Reshaping a minibinder against DEALK_16500

We start with an 88-residue helical minibinder that lays its first and third helices against its target, the nucleoid-associated protein DEALK_16500.

The target sequence: MDFSKVKQAMELKQQLDKIQKELAKIIVEAERGPVKVTANGQQKLISITINPEAVIPAKTKQLEDNILKTINDAMEKAKKESSKQMAGMMGGMGLPGLG

The starting binder: SSEEEEEEEEELEEELREMLISMAKFIIPMMEQLIESGKISESELEKYKEKLEDMIINLESGPPSADELEKYLEFLEEVFRILKRAMQ

The binder's M19, M23, F26 and I27 lie along the target's first helix, while its M30, L34, L83 and M87 meet the target around M86 and M90. At one edge, binder Q33 and E36 make polar contacts, and at the other, several side chains surround target M1.

Every structure here is computed, as is every judgment of whether binding rises, falls or holds. Each round modifies the best design so far, which we call the parent.

We begin with E9W, under which the interface is predicted to weaken. The binder's glutamate hydrogen-bonds to the backbone of target M1. Tryptophan rests against target M1 and D2 but gives up that bond, and binder E13 loses touch with M1. The added bulk seems a poor trade.

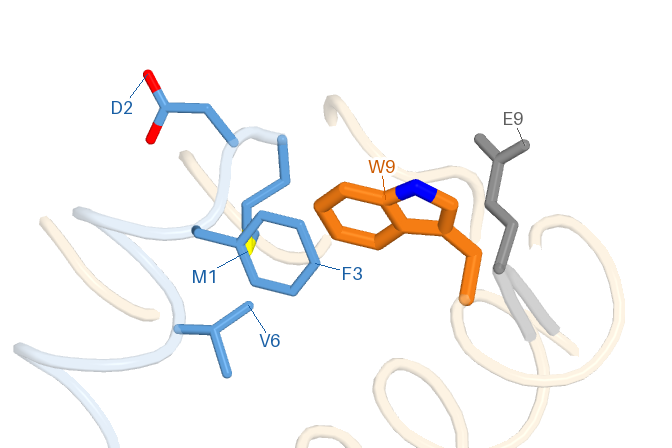
E9W beside target M1, D2, F3 and V6, with the old side chain gray, the new one orange and target residues blue. The close-ups each come from a single predicted structure, whose polar contacts are dashed; some don't hold up in repeat predictions, and the text doesn't count them.

After E13K, L69Q and L73F, the binder is expected to hold on far more loosely than the parent. Binder E13 and L69 originally touch target M1, and L73 touches target K5 and A9. The variant cannot be placed reliably on the target, so we cannot tell whether the reversed charge, the added polarity or the larger ring is responsible.

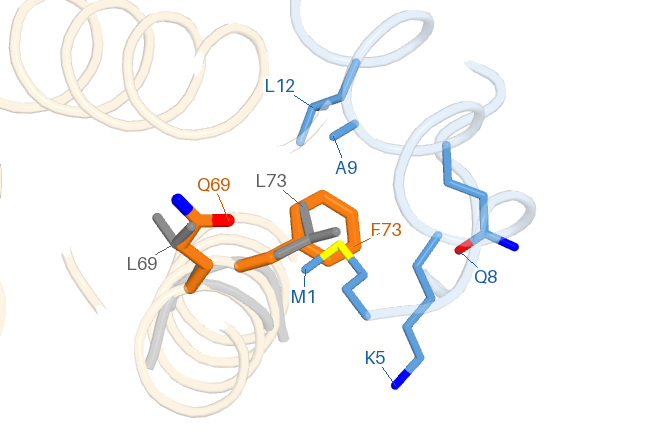
L73F and L69Q near target M1, K5, Q8, A9 and L12.

K39Y, compared with the parent, produces tighter predicted binding. The lysine, in a binder loop, only grazes target K84. Tyrosine lies against target S83, K84 and A87, plausibly because its ring offers a broad surface without bringing two positive charges together. The gain comes even though the binder's third helix loses a salt bridge to target K5 and its contacts with L98. This variant becomes the parent.

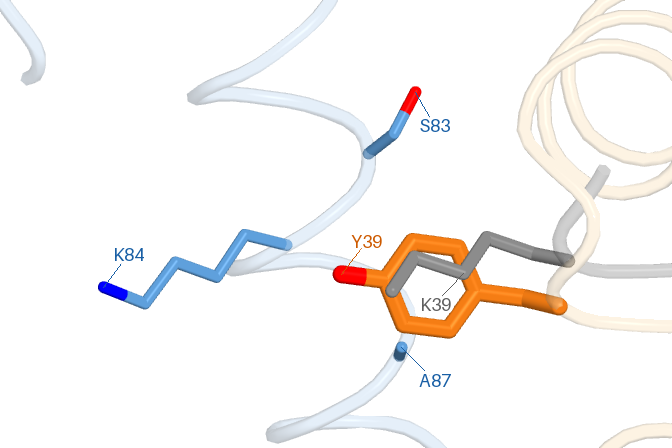
K39Y with target S83, K84 and A87.

Modelled binding by the E74Q, E77V and L83F variant resembles the parent's. On the binder's third helix, Q74 trades a glancing contact with target K5 for a hydrogen bond to Q8. V77 stays as marginal as the glutamate was, and F83 meets target M90 just as leucine did. Binder F80 and K84 lose some contacts, perhaps offsetting any gain, and we keep the parent.

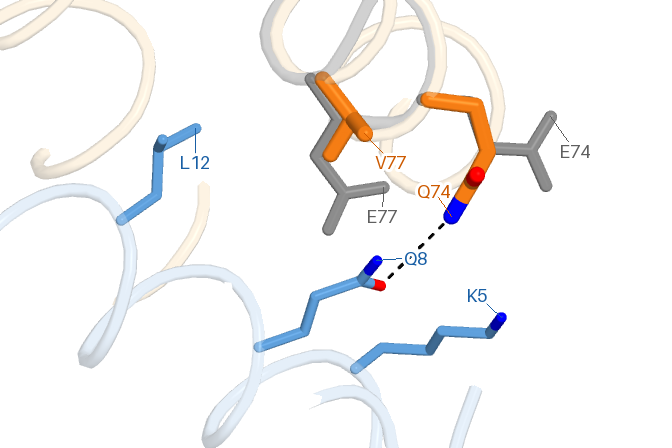
E77V and E74Q beside target K5, Q8 and L12.

Under L73K, the computed interface becomes neither stronger nor weaker. Lysine keeps the leucine's contacts with target K5 and A9 and adds a hydrogen bond to Q8. Its long hydrocarbon stem can apparently stand in for leucine, but the swap is not retained.

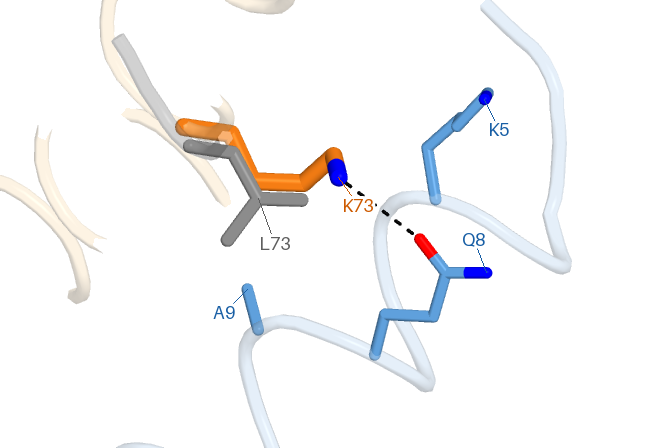
L73K with target K5, Q8 and A9.

After L12F, F26Y and Y39D, the binder's predicted grip is far looser. In the parent, these positions touch three target patches: F3 and V6; L16, I19 and Q20; and S83, K84 and A87. No dependable arrangement emerges for the variant. Crowding by the larger side chains or loss of the ring at binder position 39 could matter, but we cannot separate them.

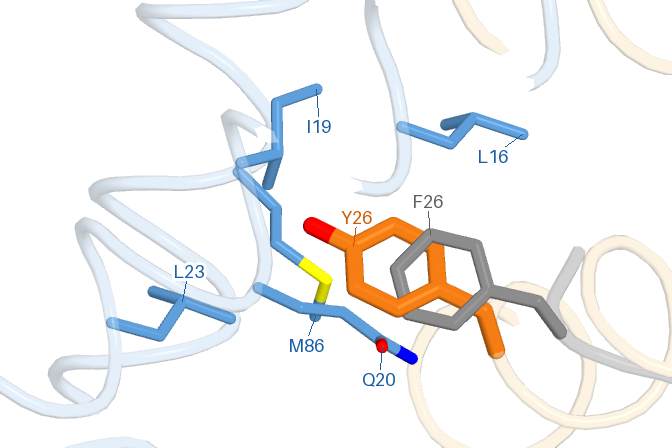
F26Y among target L16, I19, Q20, L23 and M86.

L12S, F26L and Y39R, at those same positions, produce predicted binding equivalent to the parent's. Serine only skims target V6, leucine retains just target Q20, and arginine just target A87. Meanwhile binder M30 picks up target L16 and I19, which may compensate for the smaller side chain at 26. These positions evidently have some latitude, though the parent stays.

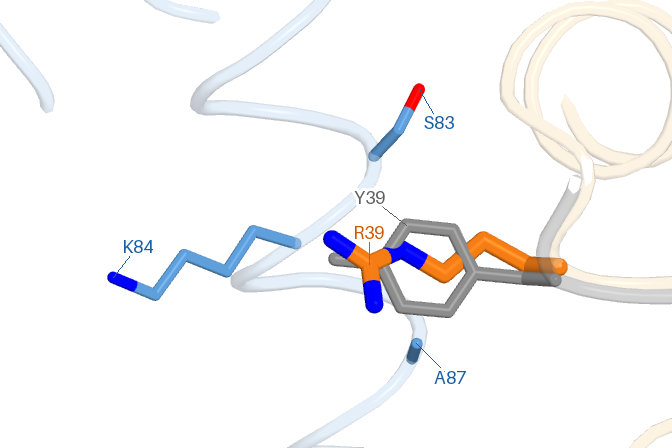
Y39R beside target S83, K84 and A87.

Binding by the L16Q variant trails the parent's in the calculation. Leucine, on the binder's first helix, sits against target M1, whereas glutamine leaves it and scarcely reaches target V6. Neighboring binder residues E9, L12 and E13 also lose contacts. A polar amide probably suits this greasy spot less well, unsettling the surrounding patch.

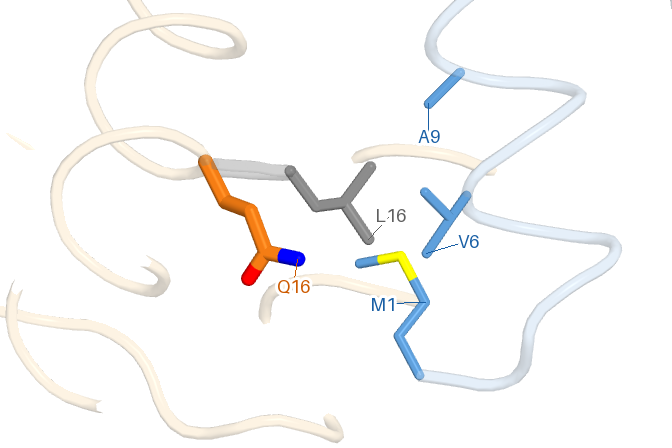
L16Q near target M1, V6 and A9.

Under E74A, the interface is expected to be about as strong as before. In this parent the glutamate only brushes target K5, and alanine makes no lasting contact. As with the earlier glutamine, the charge at this binder position appears dispensable.

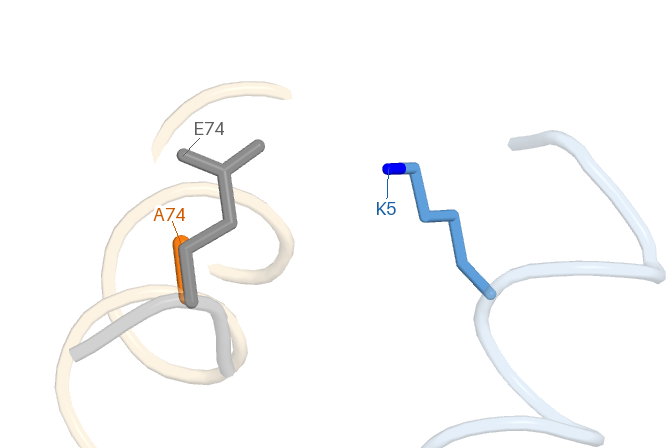
E74A beside target K5.

After E13I, the modelled binder holds on about as tightly as the parent. The glutamate touches target M1, but isoleucine finds no consistent partner. Nearby, binder L16 gains target V6 and binder E70 bonds to the backbone of target D2, while binder E9 loses its hydrogen bond. The contacts seem simply to redistribute.

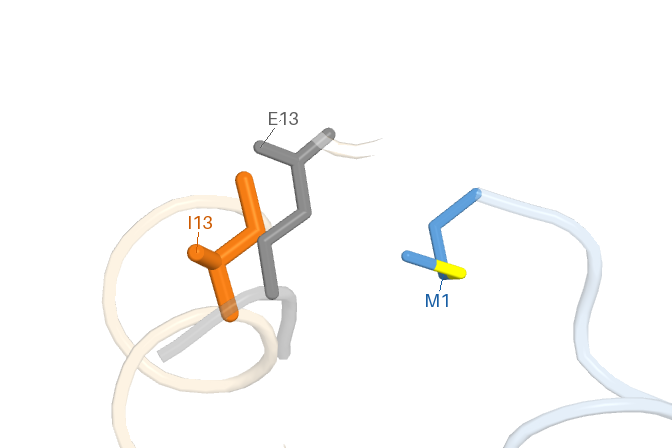
E13I beside target M1.

L12M, set against the parent, gives equivalent predicted binding. Methionine covers target F3 and V6 just as leucine does, as we might expect from two flexible nonpolar side chains of similar size. None of these neutral swaps is carried forward.

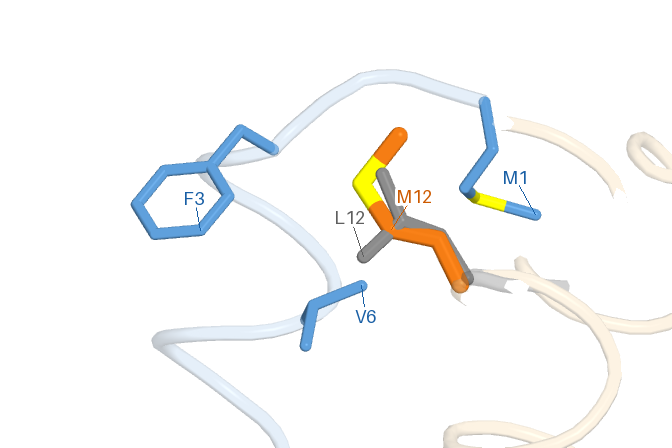
L12M with target M1, F3 and V6.

Predicted binding by the L16W, Y39M and L73E variant falls behind the parent's. Tryptophan reaches beyond target M1 to K5 and V6, but methionine keeps only target S83 of the tyrosine's partners, and glutamate keeps target A9 while losing K5. The thinner contacts may outweigh the tryptophan's reach, or its bulk may itself be a burden. No single swap can take the blame.

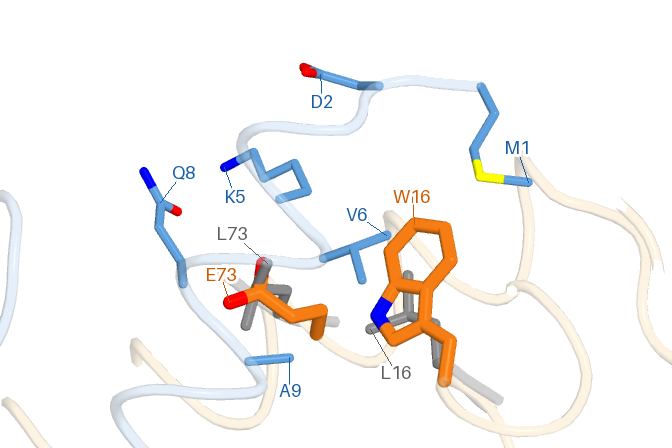
L16W and L73E around target M1, D2, K5, V6, Q8 and A9.

Under S37E, the interface is predicted to strengthen. Serine, at the end of the binder's first helix, hydrogen-bonds to target S83. Glutamate instead lies along target K79 and S83, although it also approaches the like charge of target E76. Perhaps the longer side chain and the nearby target lysines more than offset that repulsion. S37E joins K39Y in the parent.

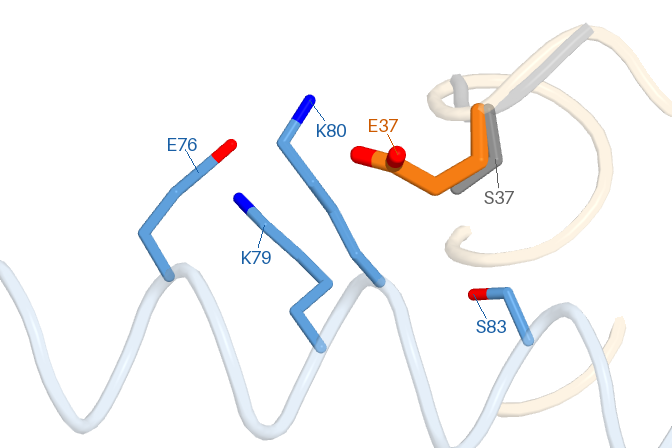
S37E among target E76, K79, K80 and S83.

After F26T, I27L and S65T, the binder is expected to hold on more tightly than the parent. Threonine 26 keeps target L16 and Q20 but releases I19, leucine 27 still meets target L16, and binder loop position 65 stays clear of the target. Binder M30 gains target L16 and Q20, and binder E15 gains target V6. Removing the ring may let the helices settle together, but M30 also gained contacts alongside F26L with no predicted benefit, so the credit stays with the group. All three are carried forward.

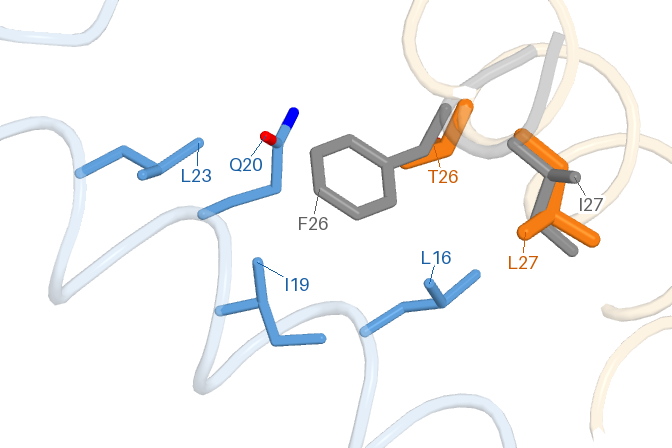
F26T and I27L facing target L16, I19, Q20 and L23.

P29F, compared with this parent, produces looser computed binding. The proline in the binder's first helix has no regular target partner, and phenylalanine makes only fleeting contact with target Q20, L23, Q43 and M86. Binder M30 loses target Q20, and binder E15 loses target V6. The ring may disturb the fit without finding a seat of its own.

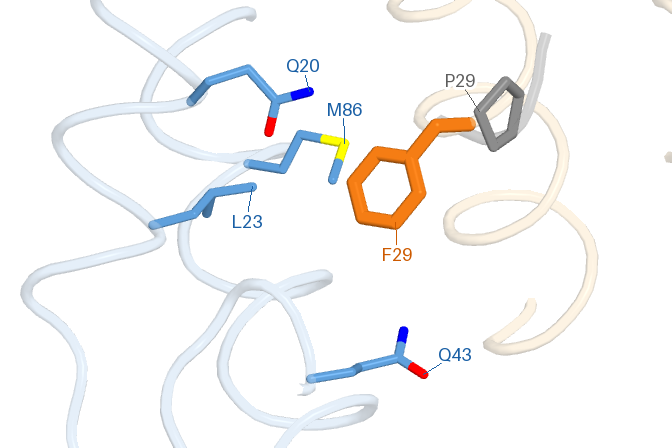
P29F near target Q20, L23, Q43 and M86.

Modelled binding by the R81K variant matches the parent's. Either side chain, on the binder's third helix, leans against target L98, suggesting that a long stem matters more than the type of charged tip. The arginine stays.

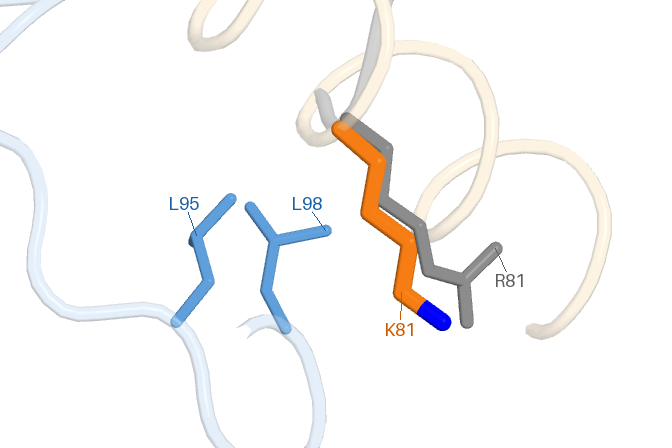
R81K beside target L95 and L98.

Under Q33N, E36S and L83I, the predicted interface becomes far weaker. Binder Q33 hydrogen-bonds to target Q43, S82, S83 and the backbone of K79. Asparagine, one carbon shorter, still touches K79 but makes none of those bonds. Serine gives up the glutamate's salt bridge to target K79, while isoleucine keeps the leucine's contact with target M90. The lost polar network is the likeliest cause, though the swaps are not tested separately.

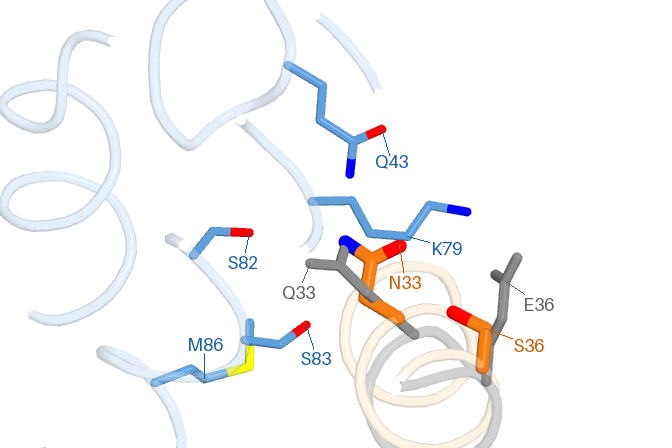
Q33N and E36S with target Q43, K79, S82, S83 and M86.

The best design overall therefore carries F26T, I27L, S37E, K39Y and S65T. It is predicted to bind far better than the starting design, with a confidently modelled interface.

Its sequence: SSEEEEEEEEELEEELREMLISMAKTLIPMMEQLIEEGYISESELEKYKEKLEDMIINLESGPPTADELEKYLEFLEEVFRILKRAMQ

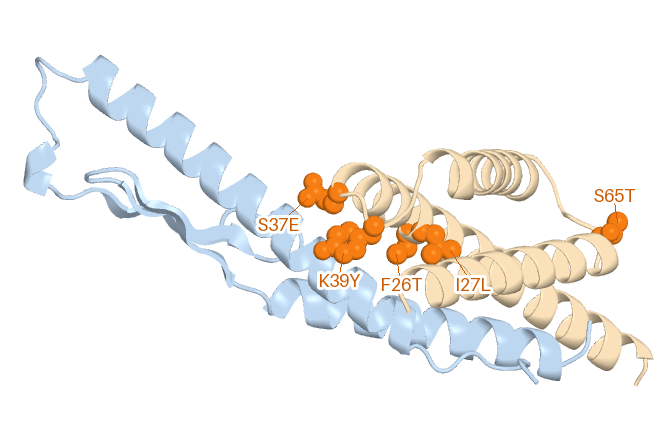
The final complex, with the target pale blue, the binder pale orange and side chains that differ from the start as orange spheres.

So what does this target want? The predictions favor a nonpolar core, with binder M19, M23, L27, M30 and F80 along the target's first helix, and binder M30, L34, L83 and M87 around target M90. Most of that core is never varied, so its role is inferred from contacts. Binder position 26 needs no ring, and position 16 does best with leucine against target M1.

Around target K79 to A87, the predictions favor long polar side chains, namely binder Q33, E36 and E37, followed by tyrosine at 39. Binder positions 12, 13, 73, 74 and 81 tolerate certain substitutions without gain. They argue against large rings at binder positions 9 and 29, glutamine at 16, and shortening the side chains that reach target K79 and its neighbors.